# A minibinder against an AraC/XylS-type protein from Niastella

The target was an HTH araC/xylS-type domain-containing protein from Niastella.

Target sequence: MKKQTRATTDLEKVVKARDIIDQEFYKPITLEYLSRRVGMSPKKLAIAFPQKYYQSIQKYLIMSRALTGMQLLLETKLPIYEIAWETGYTVTRPFSTMFKKVTGRAPSKWRKVQLSNPPGTIPYIMLDR

Starting minibinder: MTEYEDFLRQLSGNSDDPERQARFASYFSEEELRRIYYAFYGDEDIDGFMSYVSDLKRRYRRR

Modelled complex:
Amino acid sequence: MKKQTRATTDLEKVVKARDIIDQEFYKPITLEYLSRRVGMSPKKLAIAFPQKYYQSIQKYLIMSRALTGMQLLLETKLPIYEIAWETGYTVTRPFSTMFKKVTGRAPSKWRKVQLSNPPGTIPYIMLDR
Amino acid sequence: MTEYEDFLRQLSGNSDDPERQARFASYFSEEELRRIYYAFYGDEDIDGFMSYVSDLKRRYRRR
């Protein structure tokens, strides 16, 4: 006897899409890729995801990449172009534009300001990677 | 209200532990938290978010 409905399955697929982003944000992620991975049409997924998470798939992905970028800026001396690569950007300029929108500063300036701050400004979780 | 929890989960490295969320939030200035939250959710609830964070930090303030 089948206990599952399409509506229940769709909600589970949206949660799976969020989990994939959480685990794979440093790789290229497209709506088509997510849609294939979860078994939901691109249109339905693009509508359903913000209904549950209050942000678009694109914004959710950008936040994951920005947080990783902050961690790399603080924990490493990698140049900005390499941090862009490590967070899923093929070139530096889109990463820097995104980062400035999120933090209010370009990545190199943000790094300089944060490293001048007293200890304890950086969360242990980000340092403990 | 779930958007506050989802945001803090993401900001804390995908942690569902509210004590870790509070500790993580405490390492960012209020200005930084407002800016990051604004980047994704706009200003429509930002004071509610900051009040939620303040209550969370008070509840799990260290011992």

All structures and binding outcomes described here came from prediction, not measurement.

## Helix 1 and the target surface around Y60

The first variant combined E3D and L11Y in helix 1 of the binder. Binding to the target under these replacements was predicted to be impaired. Binder E3 had rested against target Y54, while L11 had grazed target L67. The variant could not be placed reliably, so contacts could not explain the loss, and the starting design remained the current lead.

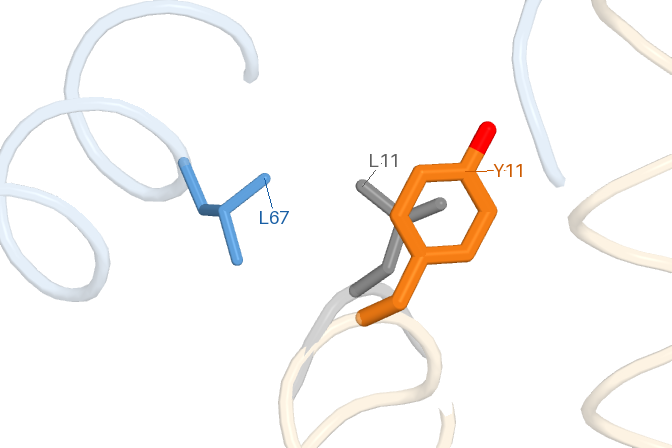
L11Y beside target L67, with the variant laid onto the earlier pose, the old side chain gray, the new one orange and the target residue blue. The close-ups each come from a single predicted structure, whose polar contacts are dashed; the text goes by what most predictions agree on, which may be fewer bonds.

Under Q10D, also in helix 1, predicted binding was worse, and glutamine was retained. It had lain against target Y60 and M63, whereas the aspartate variant had no dependable binding geometry. A shorter, negative side chain may have suited neither these largely nonpolar neighbours nor the nearby target D22.

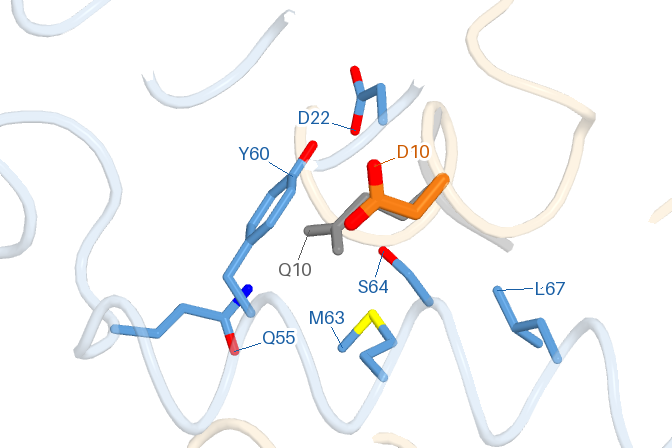
Q10D laid onto the earlier pose, among target D22, Q55, Y60 and M63.

With D6E in helix 1 and F24M in helix 2 in place, modelled binding was stronger than for the current lead, and both were carried forward. Binder D6 had only brushed target Y53; the longer E6 formed a salt bridge with target R18 and a hydrogen bond with Y60, despite approaching the like-charged D22. Binder F24 had met target P123 and M126, while the flexible M24 settled against Q71, L74 and E75. Either replacement could have supplied the gain.

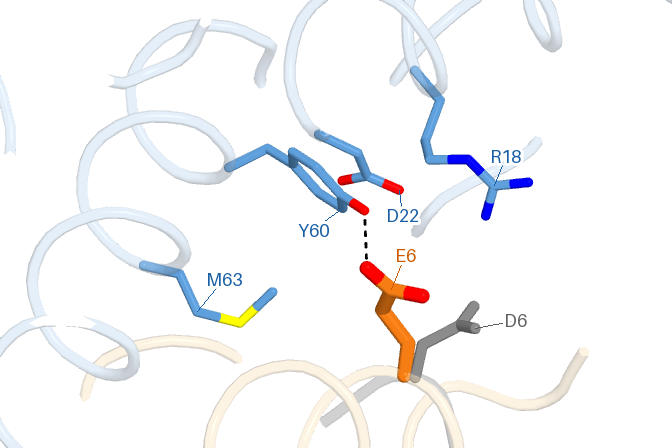
D6E with target R18, D22, Y60 and M63, the old binder laid onto the new pose.

## The contacts around target Y54 and Q55

Our calculations indicated that Y41F, in helix 3, favored complex formation, and this variant became the current lead. Removing the hydroxyl cost a hydrogen bond to target Q55, but the ring kept its contact with Q55 and exchanged target M63 for Y54. The binder shifted, bringing its F7 against target M63 and parting its E6 from target R18. Aromatic packing in this arrangement seemed to outweigh the lost polar bonds.

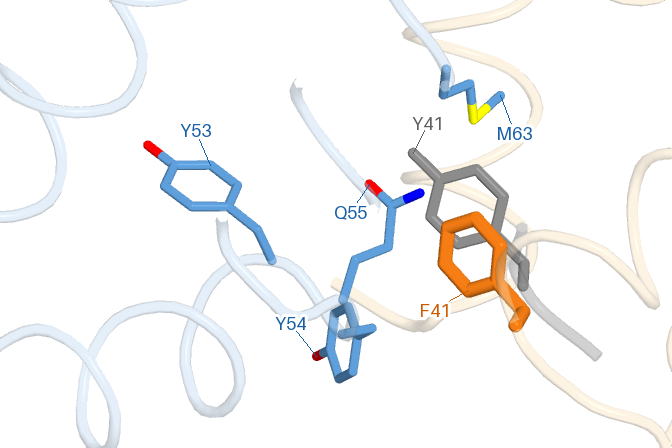
Y41F with target Y53, Y54, Q55 and M63.

Binding under Q10A and N14Q, the latter in the loop after helix 1, was computed to be impaired, and neither was kept. Binder Q10 had hydrogen-bonded to target Q55 and leaned on Y60 and M63. In the altered pose, binder A10 met target L67 and binder Q14 reached target F25. These contacts may have been poor compensation for trimming position 10 to a methyl group, although the replacements were not separated.

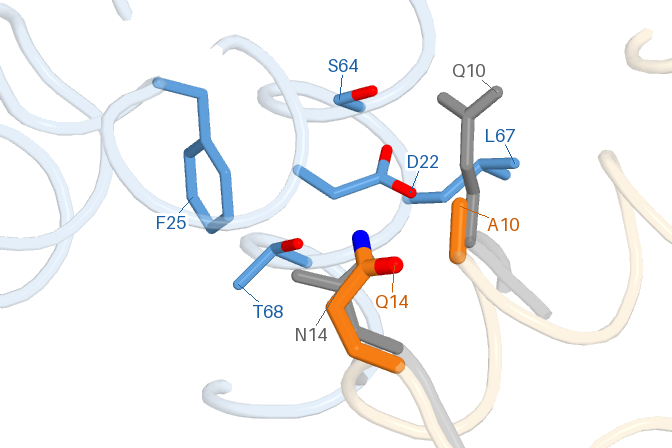
Q10A and N14Q near target D22, F25 and L67, the old binder laid onto the new pose.

## Helix 3 and the start of helix 1

Under E6I together with R35F, I36T and F41L in helix 3, expected binding was worse, leaving the current lead unchanged. Binder I6 added contact with target Y60. Binder F35 stayed on target V102 but lacked the arginine's hydrogen bond to the target T103 backbone. As the pose moved, position 36 traded target V102 for M70, and position 41 traded target Y54 and Q55 for M63. No single cause could be assigned.

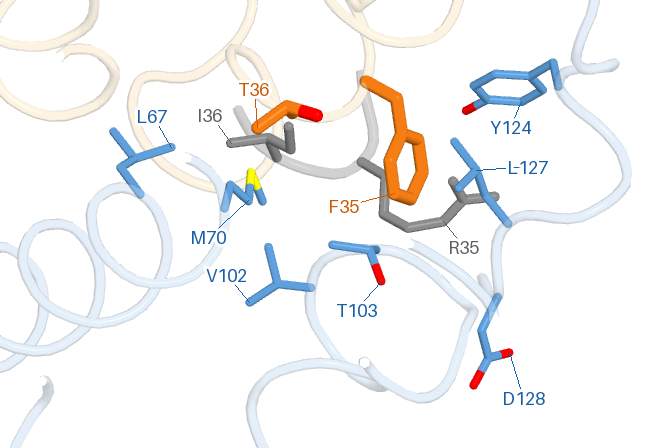
R35F and I36T with target residues including L67, M70, V102 and T103.

With T2Y near the N terminus and E32N in helix 3 in place, predicted binding was much weaker than for the current lead, and both were dropped. Binder T2 had skimmed target Y54, and Y2 found no lasting partner. Binder E32 had hydrogen-bonded to target Q114, which the shorter N32 scarcely reached. The binder also moved, so the large loss may have extended beyond that bond.

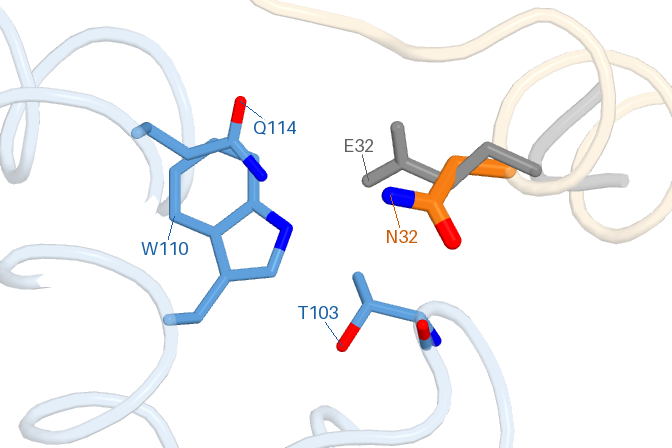
E32N with target T103, W110 and Q114.

Our calculations indicated that L11Y with F41L strongly disfavored complex formation, and the pair was discarded. Binder Y11 held none of the leucine's light contacts, while L41 lost target Y54 and only grazed Q55. Binder F7 also left target M63 as the pose changed. Both variants containing L41 had now lost its predecessor's contact with target Y54, suggesting that leucine was a poor stand-in for a flat ring.

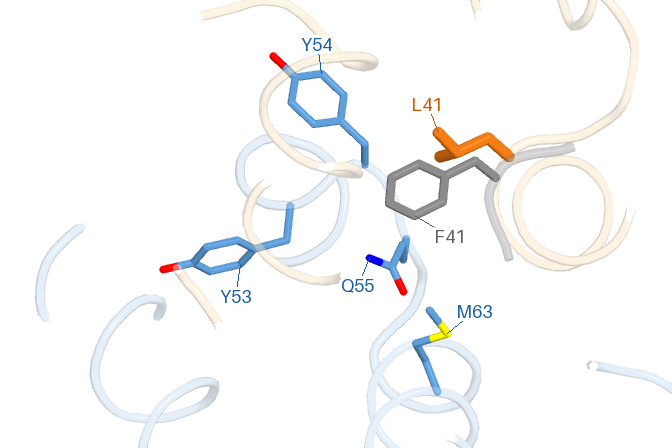
F41L with target Y53, Y54, Q55 and M63.

## The surface spanning target D22, Y54 and M63

Binding under Q10K alone was predicted to be impaired, so the current lead stood. The lysine gave up the hydrogen bond to target Q55 but formed a salt bridge with D22 and a hydrogen bond with S64. In the accompanying shift, binder F7, M24 and F40 lost contact with target M63, M126 and K59, respectively. Attractive local chemistry may have been paid for with packing elsewhere.

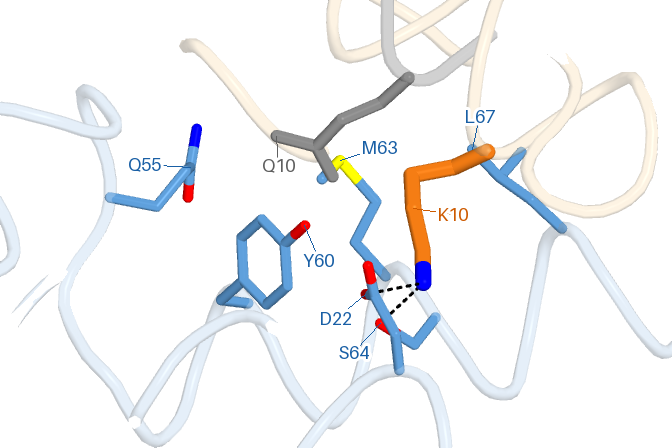
Q10K among target D22, Q55, Y60, M63, S64 and L67.

Under F7N and F41R, computed binding was far worse, and both phenylalanines stayed. Binder F7 had covered target M63, and F41 had lain against target Y54 and Q55. No trustworthy placement emerged for the variant. Exchanging rings for polar side chains plausibly removed hydrophobic support from helices 1 and 3 at once.

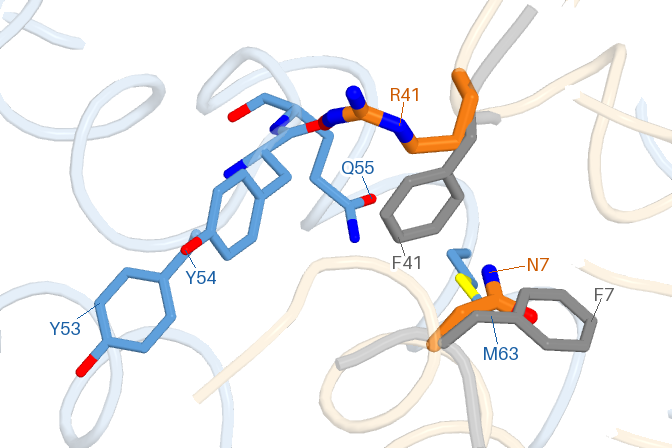
F41R and F7N with target Y53, Y54, Q55 and M63.

With E3P and Q10K in place, along with E44R and D45M in the loop after helix 3, modelled binding was stronger than for the current lead. All four were adopted. In a shifted pose, binder K10 again engaged target D22 and S64, this time keeping contact with M63. Binder P3 remained against target Y54 and R44 newly reached it, while position 45 still had no steady partner. Because Q10K alone had been unfavorable, the gain apparently depended on at least one of its companions, each of which removed a negative charge.

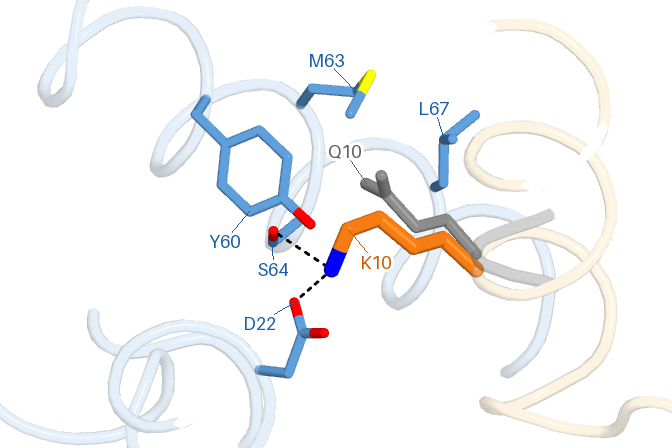
Q10K with target D22, Y60, M63, S64 and L67, the old binder laid onto the new pose.

## The patch at target I62, M63 and V102

Our calculations indicated that M24H in helix 2 with F40D in helix 3 strongly disfavored complex formation, and neither was retained. Binder H24 lost target L74 and E75 and hardly reached Q71. Binder F40 had spanned target K59, I62, M63 and V102, of which D40 kept only M63. Burying a carboxylate in this nonpolar patch was probably costly, though the histidine may have contributed.

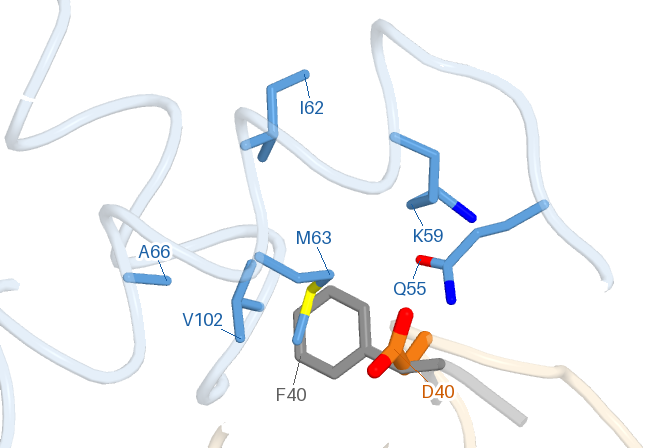
F40D with target residues including K59, I62, M63 and V102.

Binding under F40Y alone was predicted to be severely impaired, and the current lead was unchanged. Although tyrosine added only a hydroxyl, the ring left target K59, I62 and V102 and lay against Y60 and M63. The likely reading was that the original site had no room or hydrogen-bonding partner for that group.

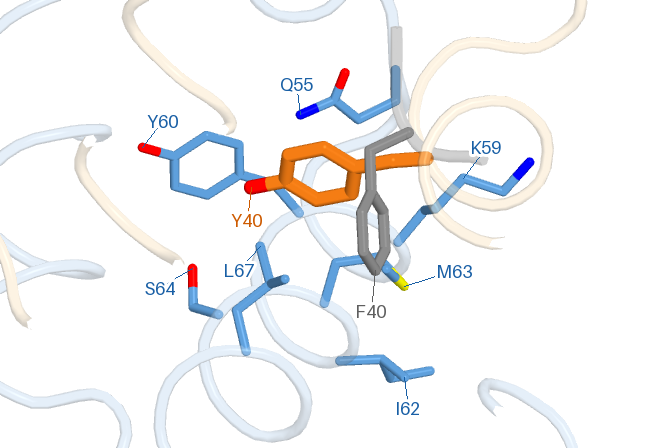
F40Y with target residues including K59, Y60, I62 and M63.

## Helices 1 and 3 along target K59 to L67

Under E6R in helix 1 and A39V in helix 3, expected binding was better, and the variant became the current lead. Binder A39 had made only glancing contact with target K59, whereas V39 formed a backbone hydrogen bond with it. Binder R6 lay against target Y60, and binder M45 now reached target Y54. Charge pairing did not explain the gain: position 6 exchanged a salt bridge with target R18 for a like-charge approach, though it also escaped repulsion from D22. Neither replacement was tested alone.

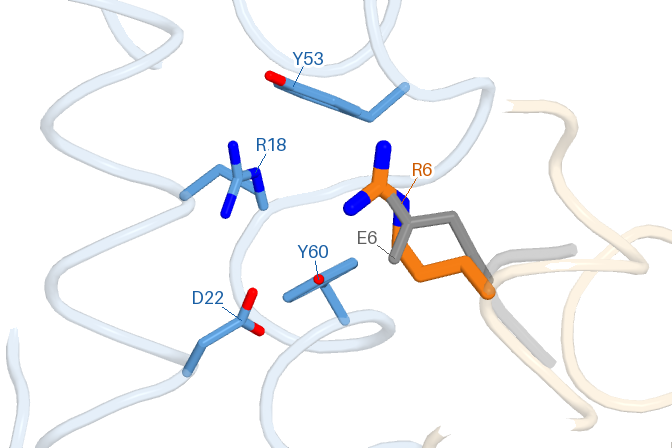
E6R with target R18, D22, Y53 and Y60.

With F7W and S12A in helix 1 and E32H and F40Y in helix 3, computed binding was much weaker than for the current lead, and none was kept. Binder W7 preserved contact with target L67, A12 stayed at the fringe of target Q71, and H32 gained a hydrogen bond to target W110. Binder Y40 again lost target I62 and V102, which, given its earlier effect alone, could have accounted for the decline.

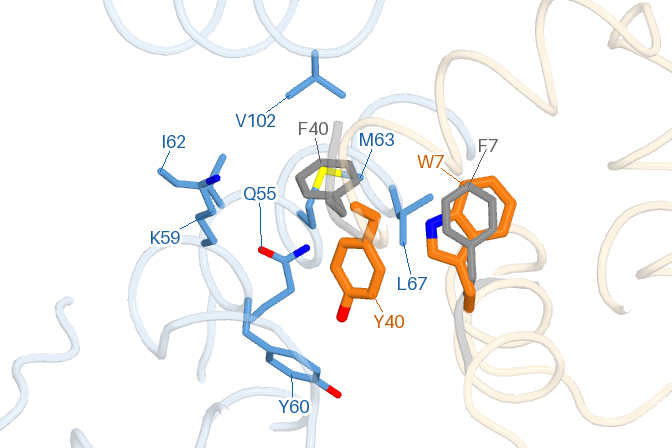
F40Y and F7W with target residues including I62, M63, L67 and V102.

Our calculations indicated that V39E with F40Y strongly disfavored complex formation, so the current lead stood. Binder E39 formed no salt bridge with target K59 despite their opposite charges, and the backbone hydrogen bond disappeared. Binder Y40 once more held target M63 without I62 or V102, making it a likely contributor.

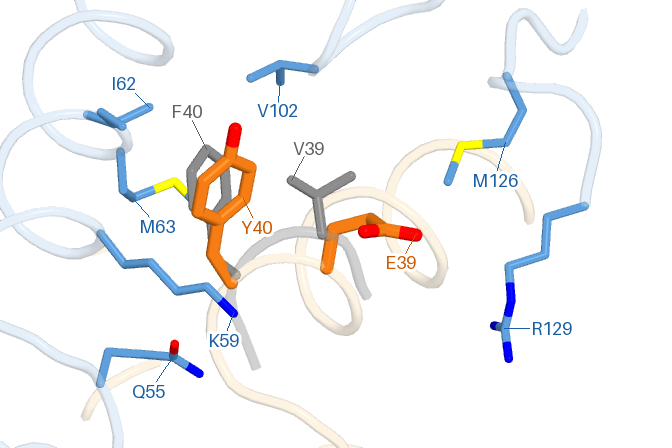
F40Y and V39E with target residues including K59, I62, M63 and V102.

Binding under F7L and F40M was predicted to be greatly impaired, and both were set aside. Binder L7 kept only a trace of the contact with target L67. As the pose moved, binder M40 lost the backbone hydrogen bond to target Q55 and left I62 and V102, lying against Y60, M63 and L67. Hydrophobicity alone appeared insufficient at one or both positions.

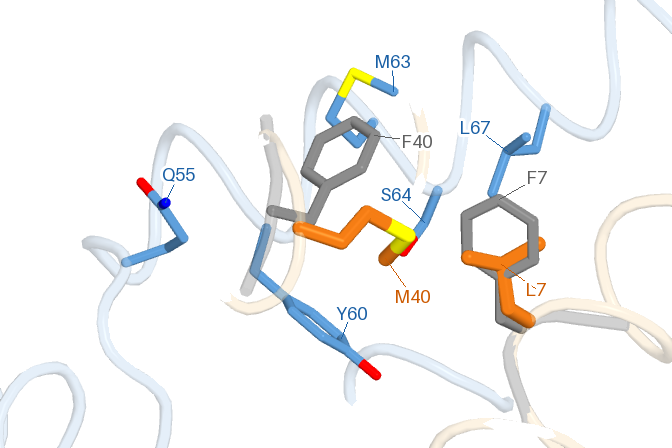
F40M and F7L with target Q55, Y60, M63 and L67, the old binder laid onto the new pose.

## The assembled interface

The best design overall carried E3P, D6R (by way of D6E), Q10K, F24M, A39V, Y41F, E44R and D45M. It was predicted to bind far better than the starting design, through a confidently modelled interface.

Final sequence: MTPYERFLRKLSGNSDDPERQARMASYFSEEELRRIYYVFFGDRMIDGFMSYVSDLKRRYRRR

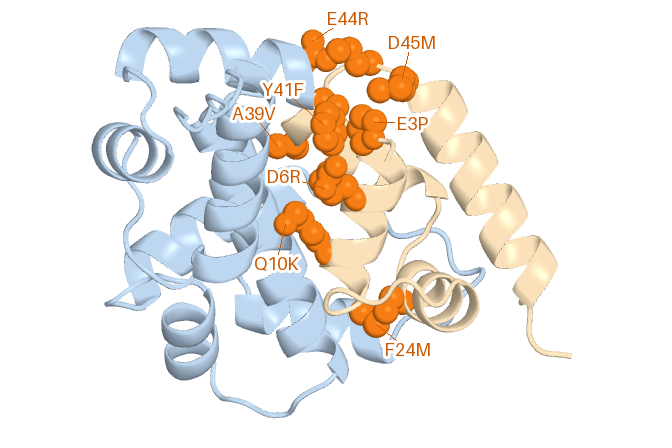
The final complex, with the target pale blue, the binder pale orange and side chains that differ from the start as orange spheres.

The predictions most clearly favored phenylalanine at binder position 40, against target I62, M63 and V102. Every variant with tyrosine, aspartate or methionine there lost the contacts with I62 and V102 and fared far worse, although only tyrosine was tested alone. Phenylalanine was also preferred to tyrosine at position 41, where it joined binder P3, R44 and M45 around target Y54.

Elsewhere, the favored design laid nonpolar side chains along a target helix: binder F7 on target L67, binder L11, F28 and I36 on target M70, and binder M24 and Y27 on target L74. Polar links included binder R20 with target E75, a backbone hydrogen bond between binder V39 and target K59, and binder K10 with target D22 and S64. That lysine was favored only alongside other replacements.

The predictions argued against hydroxyls on the rings at binder positions 40 and 41, against aspartate at position 10 and, less directly, against giving up the rings at positions 7 and 41. They favored preserving close nonpolar packing over adding a salt bridge or hydrogen bond at its expense.